# A nanobody on the helix and strand edge of HypA

The surface covered by this nanobody lies where a helix near the N-terminus of the target runs beside its C-terminal strand. The strand offers backbone hydrogen bonds, and nonpolar side chains line the seam between the two. The target is hydrogenase maturation factor HypA from Eubacteriales.

Target sequence: MRLHEISIMESTIDIVLKKAEECNFKTIRKVTLKIGELSGVMDEALRFAFNELKNYSMLKDAELCIDKIKARAYCKNCDINYDIDHFNKLCPICAGFPAKIVSGYELYLYSIEGE

Starting nanobody: QVQLVESGGALVQPGGSLRLSCAASGFTSNINEIRWYRQAPGKEREWVAAISRIGDYTTYEDSVKGRFTISRDDARNTVYLQMNSLKPEDTAVYYCAALVFGLSKKKLVLEPKDHWGQGTQVTVSS

Predicted starting complex, target first:
Amino acid sequence: MRLHEISIMESTIDIVLKKAEECNFKTIRKVTLKIGELSGVMDEALRFAFNELKNYSMLKDAELCIDKIKARAYCKNCDINYDIDHFNKLCPICAGFPAKIVSGYELYLYSIEGE
Amino acid sequence: QVQLVESGGALVQPGGSLRLSCAASGFTSNINEIRWYRQAPGKEREWVAAISRIGDYTTYEDSVKGRFTISRDDARNTVYLQMNSLKPEDTAVYYCAALVFGLSKKKLVLEPKDHWGQGTQVTVSS
């Protein structure tokens, strides 16, 4: 398990607990993160860290939901958006370099459900 | 409500540096992430960099990696964008935007509408 994902999850849990207290949640049922495919963050490492860190808290029965955001680029020559990854960002039609990366670098807390 | 004010834009020579500020006020505890965008004349607004409340996690658009640094000063409720090695293609109006939580019936979820500042002009010209 990578130290980066542990630190991310520690920070996430601190935020979740603080917001839950501010909003008077008694328990938390679900935490949703949105994570881009280009973020370099490993889903399974985050899930492991969540399960290790949630014990003895209002998160003990909570589900972690990870929504992956597709990595996409824009080709100016062909005026299209297309899927990419870390290794191949070239336009599938003209093989040109993309004008911009549309999505894929996201990492943020999307929602918290409590009761 | 959350309000954002950008500052620090100026005219600089190629290779120069600037630091932009995004000062937040209002219900700042609900801010989840601050992002920088830029819009050059005749172009669509594009994402530049972001800083999450999650562990100072920072991300950058490929063309600015290694040249731009985003950072946060919690005591001042301000996010900075340090821009080094500036190029003419960095010329744009720079905007900060906030992703903000709303609460409805035991669910906190990001509101669909981001909160935007007014922008600050950066011009890189010899």

Both chains are numbered sequentially, without an antibody scheme. All structures and binding outcomes are computed predictions, not laboratory measurements. Each trial changes the parent, meaning the best binder so far.

At the outset, the binder's CDR3 loop pairs with the target strand, while CDR1 and CDR2 bridge strand and helix. Framework residues reach target Lys89, Lys100 and Tyr105.

## CDR1 and the neighbouring loops

Trial 1 combines p.Ser29Trp and p.Arg53Ser, and predicted binding is greatly reduced. In the parent, the Ser29 backbone hydrogen-bonds to target Lys19, while binder Arg53 only grazes the helix. An indole may crowd this edge, but the variant cannot be placed reliably, so neither change can be singled out.

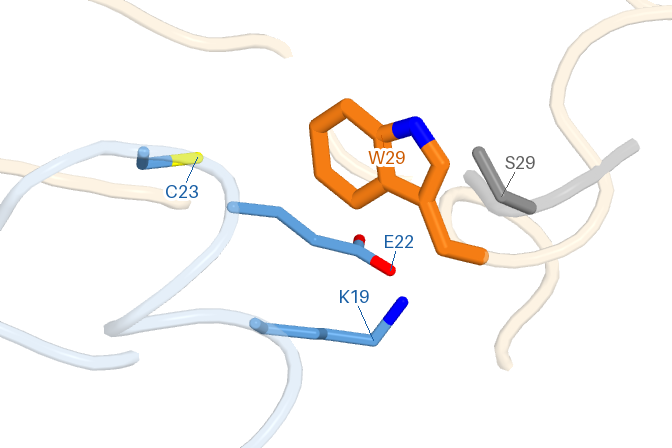
The p.Ser29Trp site beside target Lys19, Glu22 and Cys23, with the old side chain gray, the new one orange and target residues blue. In every panel, a dashed line is a polar contact in that particular model; the text follows the consensus of the predictions, so the two can differ.

Trial 2, p.Asn32Val with p.Ile54Phe, comes out far behind in the prediction. Binder Asn32 normally hydrogen-bonds to the backbone of target Leu109, and binder Ile54 rests against target Ile8, Tyr108 and Leu109. No dependable complex emerges. A valine side chain cannot make that bond, and phenylalanine may fit poorly between helix and strand.

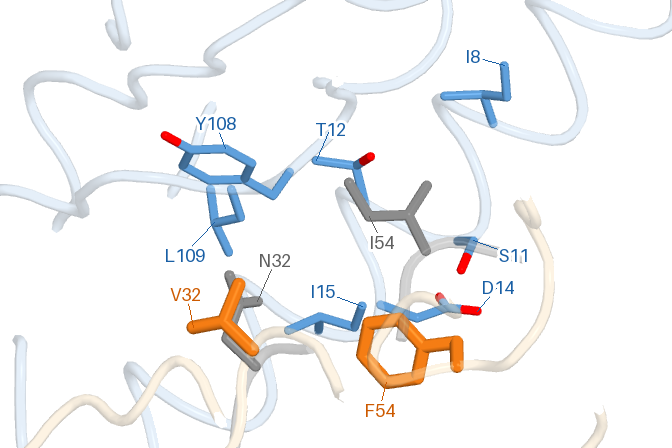
Changes p.Asn32Val and p.Ile54Phe, overlaid on the parent's pose, near target Ile8, Tyr108 and Leu109.

In trial 3, p.Ser29Val and p.Asn32Pro are predicted to be severely damaging. The original residues hydrogen-bond to target Lys19 and Leu109, respectively, and the variant's contacts are uncertain. Proline removes the side-chain amide, as valine did at position 32, and may also distort CDR1.

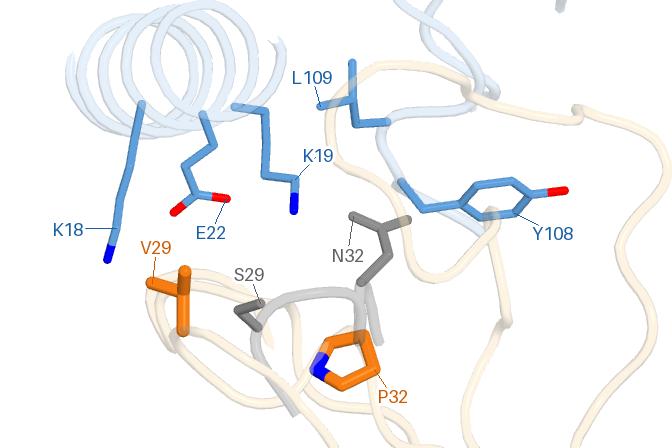
Changes p.Ser29Val and p.Asn32Pro, overlaid on the parent's pose, near target Lys19 and Leu109.

Trial 4 introduces p.Arg35Tyr and p.Lys106Phe, which are predicted to destabilize the complex strongly. Binder Arg35 only brushes target Tyr108, whereas binder Lys106 lies against target Phe25 and Glu115 and pairs its backbone with target Gly114. Both flexible cations become aromatic rings, but without a trustworthy pose the cause remains open.

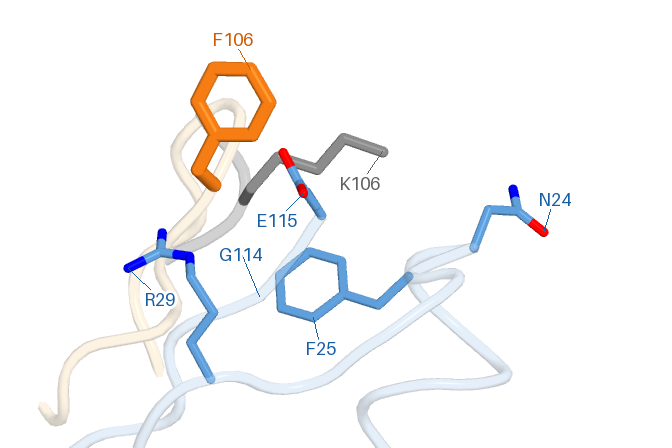
The p.Lys106Phe site near target Phe25, Gly114 and Glu115.

## CDR2 and CDR3 along the strand

With p.Thr58Lys and p.Glu111Arg, the binder of trial 5 is more likely to bind, by the model. Neither position holds a steady contact with the target before or after. The pair adds positive charge, but the contacts do not explain the gain. Both changes enter the parent.

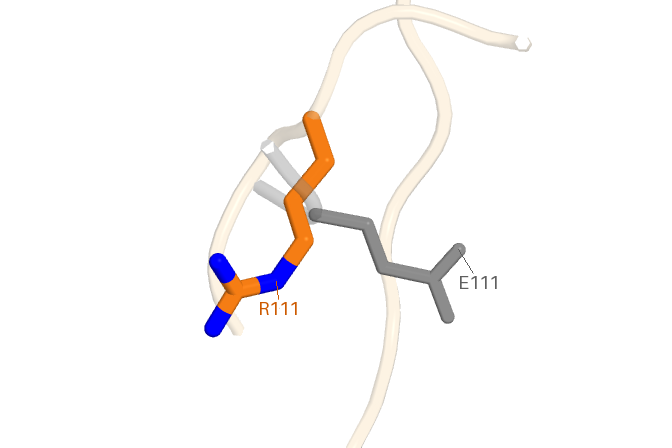
The p.Glu111Arg site, with no target residue near enough to draw.

Trial 6 makes p.Ile54Ala and p.Tyr57Gly, and predicted binding is sharply reduced. Binder Ile54 sits between helix and strand, while binder Tyr57 leans on target Ser39 and Leu107 and hydrogen-bonds to the backbone of that serine. The variant finds no convincing position, plausibly because these truncations strip CDR2 of packing surface.

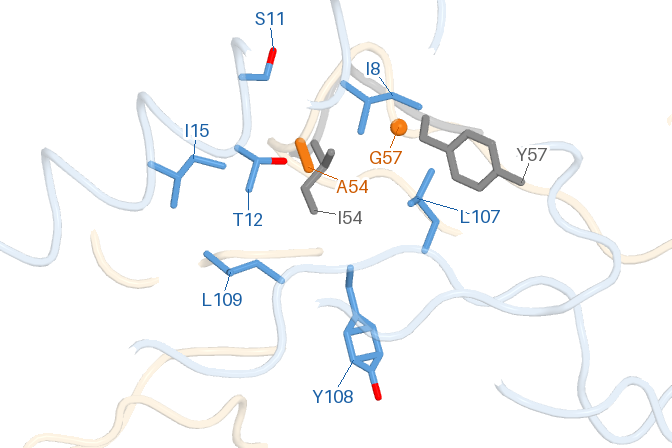
Changes p.Ile54Ala and p.Tyr57Gly near target Ile8, Leu107, Tyr108 and Leu109.

Trial 7, p.Leu108Gly with p.Pro112Val, comes out ahead in the prediction. Previously, binder Leu108 nestles among target Lys19, Cys23 and Ile112, pairing with the backbone of the last, while binder Pro112 has no lasting contact. Now CDR3 shifts register by two residues. Binder Leu110 takes over the leucine site, binder Gly108 pairs with target Gly114, and binder Val112 packs against target Tyr110 and pairs with its backbone.

Valine has the backbone NH that proline lacks, which may favor this alignment, although the changes are not tested separately. Binder Leu103 and Lys106 leave target Phe25, while binder Glu33 gains target Tyr108 and framework Glu61 and Asp62 reach target Ile101. Both changes are carried forward.

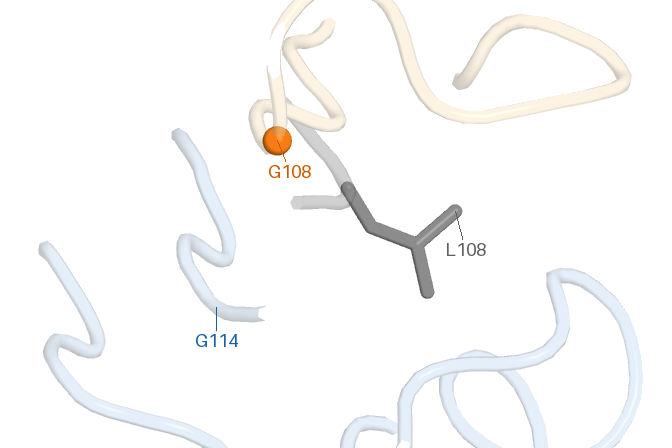
The p.Leu108Gly site beside target Gly114, with the old binder overlaid on the new pose.

## The seam between helix and strand

Trial 8 pairs p.Asn30His with p.Phe101Tyr and is predicted to be highly damaging. Binder Asn30 hydrogen-bonds to target Lys19, which histidine merely skims. Binder Phe101 lies against target Lys19, Leu109 and Ile112; tyrosine trades target Ile112 for Ile15 and bonds to the target's Leu109 backbone. Binder Glu33, Ser52 and Arg111 also lose contacts, suggesting that the new bond cannot offset a poorer overall fit.

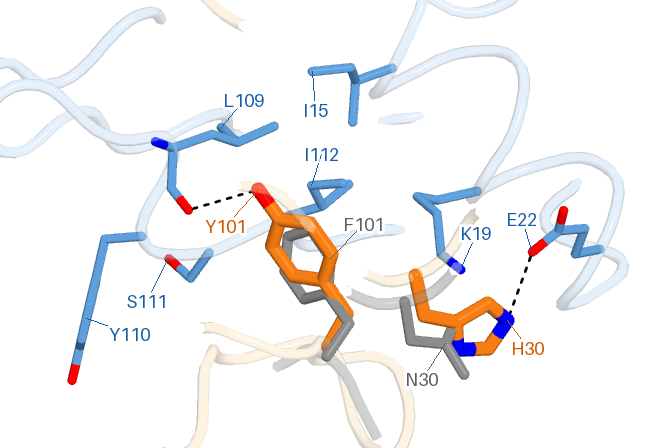
Changes p.Asn30His and p.Phe101Tyr near target Ile15, Lys19, Glu22 and Leu109.

After p.Lys105Gln and p.Leu110Val in trial 9, predicted binding is essentially unchanged. Glutamine gives up the lysine's hydrogen bonds to the backbone of target Cys23 and Asn24 but packs against target Cys23 and Phe25. Valine loses target Phe25 yet keeps the leucine's other packing and its backbone pairing, which apparently suffices. The parent stays.

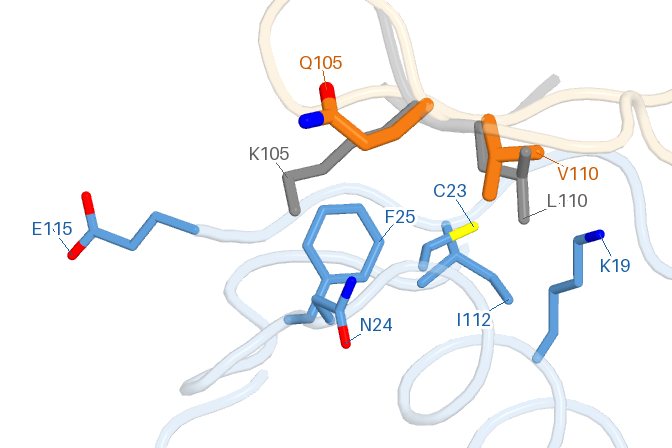
Changes p.Lys105Gln and p.Leu110Val near target Cys23, Asn24, Phe25 and Ile112.

In trial 10, p.Ile54His and p.Arg111Ser leave the nanobody much less likely to bind, by the model. The parent's Ile54 now contacts target Thr12, Leu107 and Tyr108, whereas histidine lies against helix residues Ser11 and Ile15 of the target. Nearby, binder Ser52 and Gly55 lose their hydrogen bonds. Binder Arg111, which now reaches target Tyr110 and Ser111, keeps only the latter as serine. A polar ring may unseat CDR2, though either change could contribute.

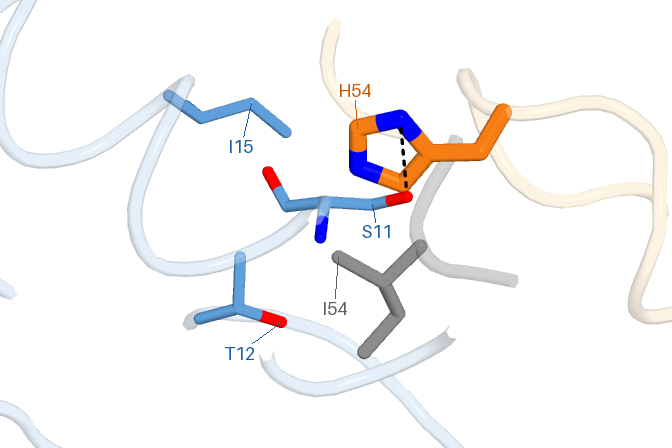
The p.Ile54His site near target Ser11, Thr12 and Ile15, with the old binder overlaid on the new pose.

## The strand face and its flanks

Trial 11, p.Gly55Ala with p.Arg111Glu, is predicted to be tolerated, and the parent is retained. Alanine preserves the backbone hydrogen bond to target Ser11. Glutamate, like arginine, hydrogen-bonds to target Tyr110 and lies along target Tyr110 and Ser111. In this register, a long polar side chain seems to matter more than the sign of its charge.

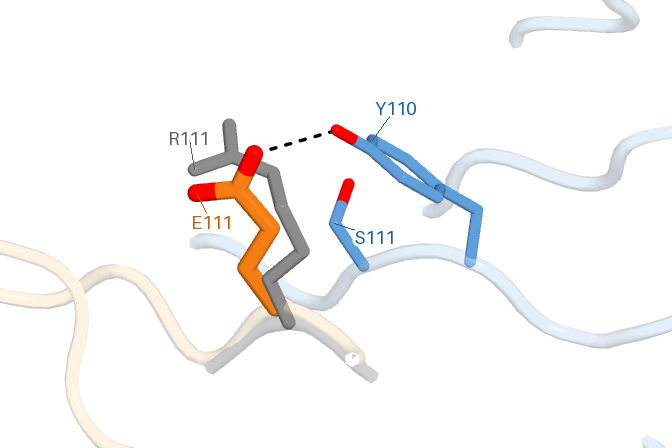
The p.Arg111Glu site beside target Tyr110 and Ser111.

The changes of trial 12, p.Phe101Asp and p.Val109Tyr, are predicted to destabilize the complex greatly. In the parent, Phe101 covers target Leu109 and Ile112, and binder Val109 touches target Glu113. The variant has no reliable placement. Burying a carboxylate on nonpolar surface is probably costly, and the bulky tyrosine may add to the penalty.

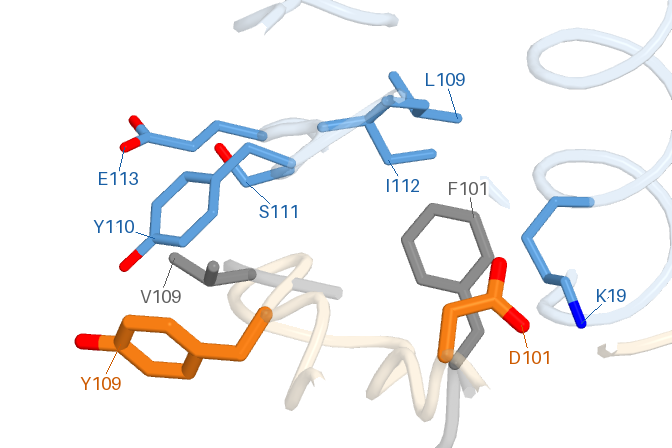
Changes p.Phe101Asp and p.Val109Tyr near target Lys19, Leu109, Ile112 and Glu113.

Trial 13 brings p.Tyr57Phe and p.Val109Ser, and comes out far behind in the prediction. Phenylalanine keeps the tyrosine's packing with target Ser39 and Leu107 and adds target His4 and Val41. Serine only grazes target Glu113, where valine packed, and binder Leu110 and Arg111 each lose some packing. Serine's weaker preference for strand structure may loosen CDR3.

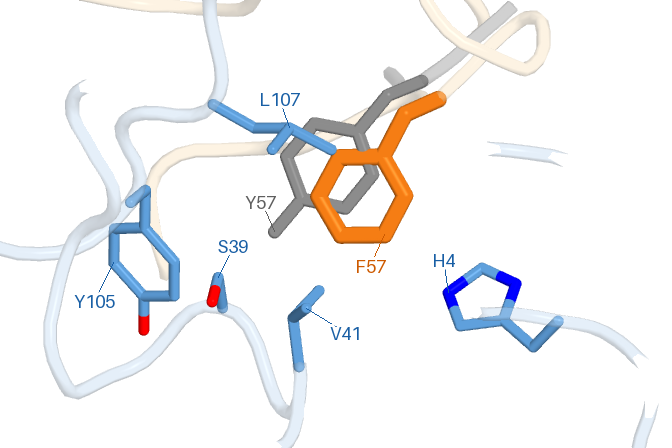
The p.Tyr57Phe site near target His4, Ser39, Val41 and Leu107.

With p.Asn30Asp and p.Arg111Trp in trial 14, predicted binding is greatly reduced. Aspartate turns the hydrogen bond to target Lys19 into a salt bridge but sits near the like charge of target Glu22. Tryptophan still covers target Tyr110 and Ser111 but lacks the arginine's hydrogen bond, and binder Glu33 and Glu61 also lose contacts. Repulsion, lost hydrogen bonding or both may be responsible.

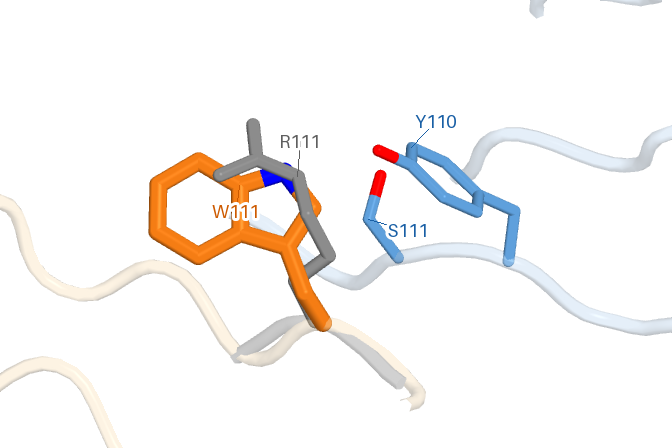
The p.Arg111Trp site beside target Tyr110 and Ser111.

Trial 15 joins p.Tyr57Phe with p.Leu110Val, and predicted binding is about the same, so the parent stands. The ring stays on target Leu107 while exchanging target Ser39 for His4, and valine keeps the leucine's contacts. This tolerance of binder Phe57 points to p.Val109Ser as the likelier liability in trial 13.

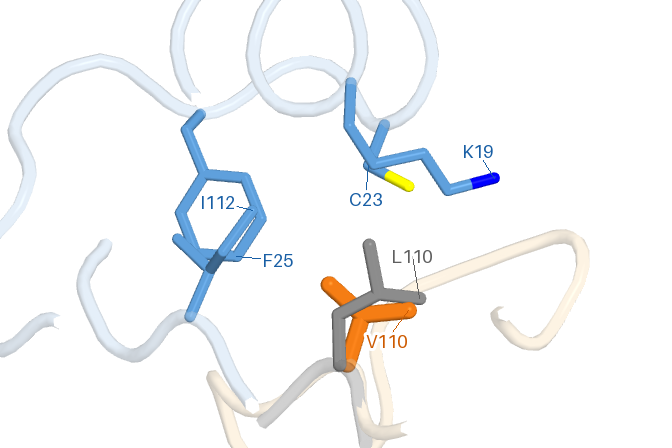
The p.Leu110Val site among target Lys19, Cys23, Phe25 and Ile112.

## The whole interface

The best design is that of trial 7, carrying p.Thr58Lys, p.Leu108Gly, p.Glu111Arg and p.Pro112Val. It comes out far ahead of the start in the prediction, and its interface is modelled with moderate confidence.

Final nanobody: QVQLVESGGALVQPGGSLRLSCAASGFTSNINEIRWYRQAPGKEREWVAAISRIGDYKTYEDSVKGRFTISRDDARNTVYLQMNSLKPEDTAVYYCAALVFGLSKKKGVLRVKDHWGQGTQVTVSS

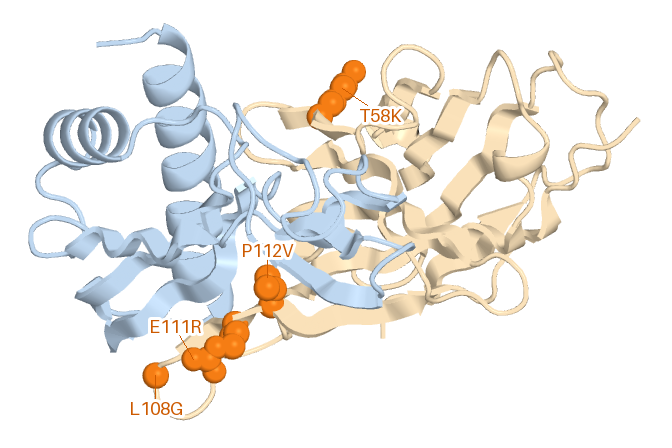
The final complex, with the target pale blue, the binder pale orange and side chains that differ from the start as orange spheres.

The predictions favor a CDR3 whose residues 108, 110 and 112 pair by their backbones with target Gly114, Ile112 and Tyr110. On the binder, they favor Gly108 together with Val112, valine at 109, leucine or valine at 110, and a long hydrogen-bonding side chain of either charge at 111. Around this strand, they favor nonpolar binder Ile54 and Phe101 in the seam, an aromatic ring at 57, and neutral amides at 30 and 32 to meet target Lys19 and the target's Leu109 backbone.

Because the changes come in pairs, warnings about single residues are inferences. The predictions argue against polar or charged groups in the seam, truncated CDR2 side chains, serine at binder position 109, an acid beside target Glu22, and loss of the CDR1 hydrogen bonds.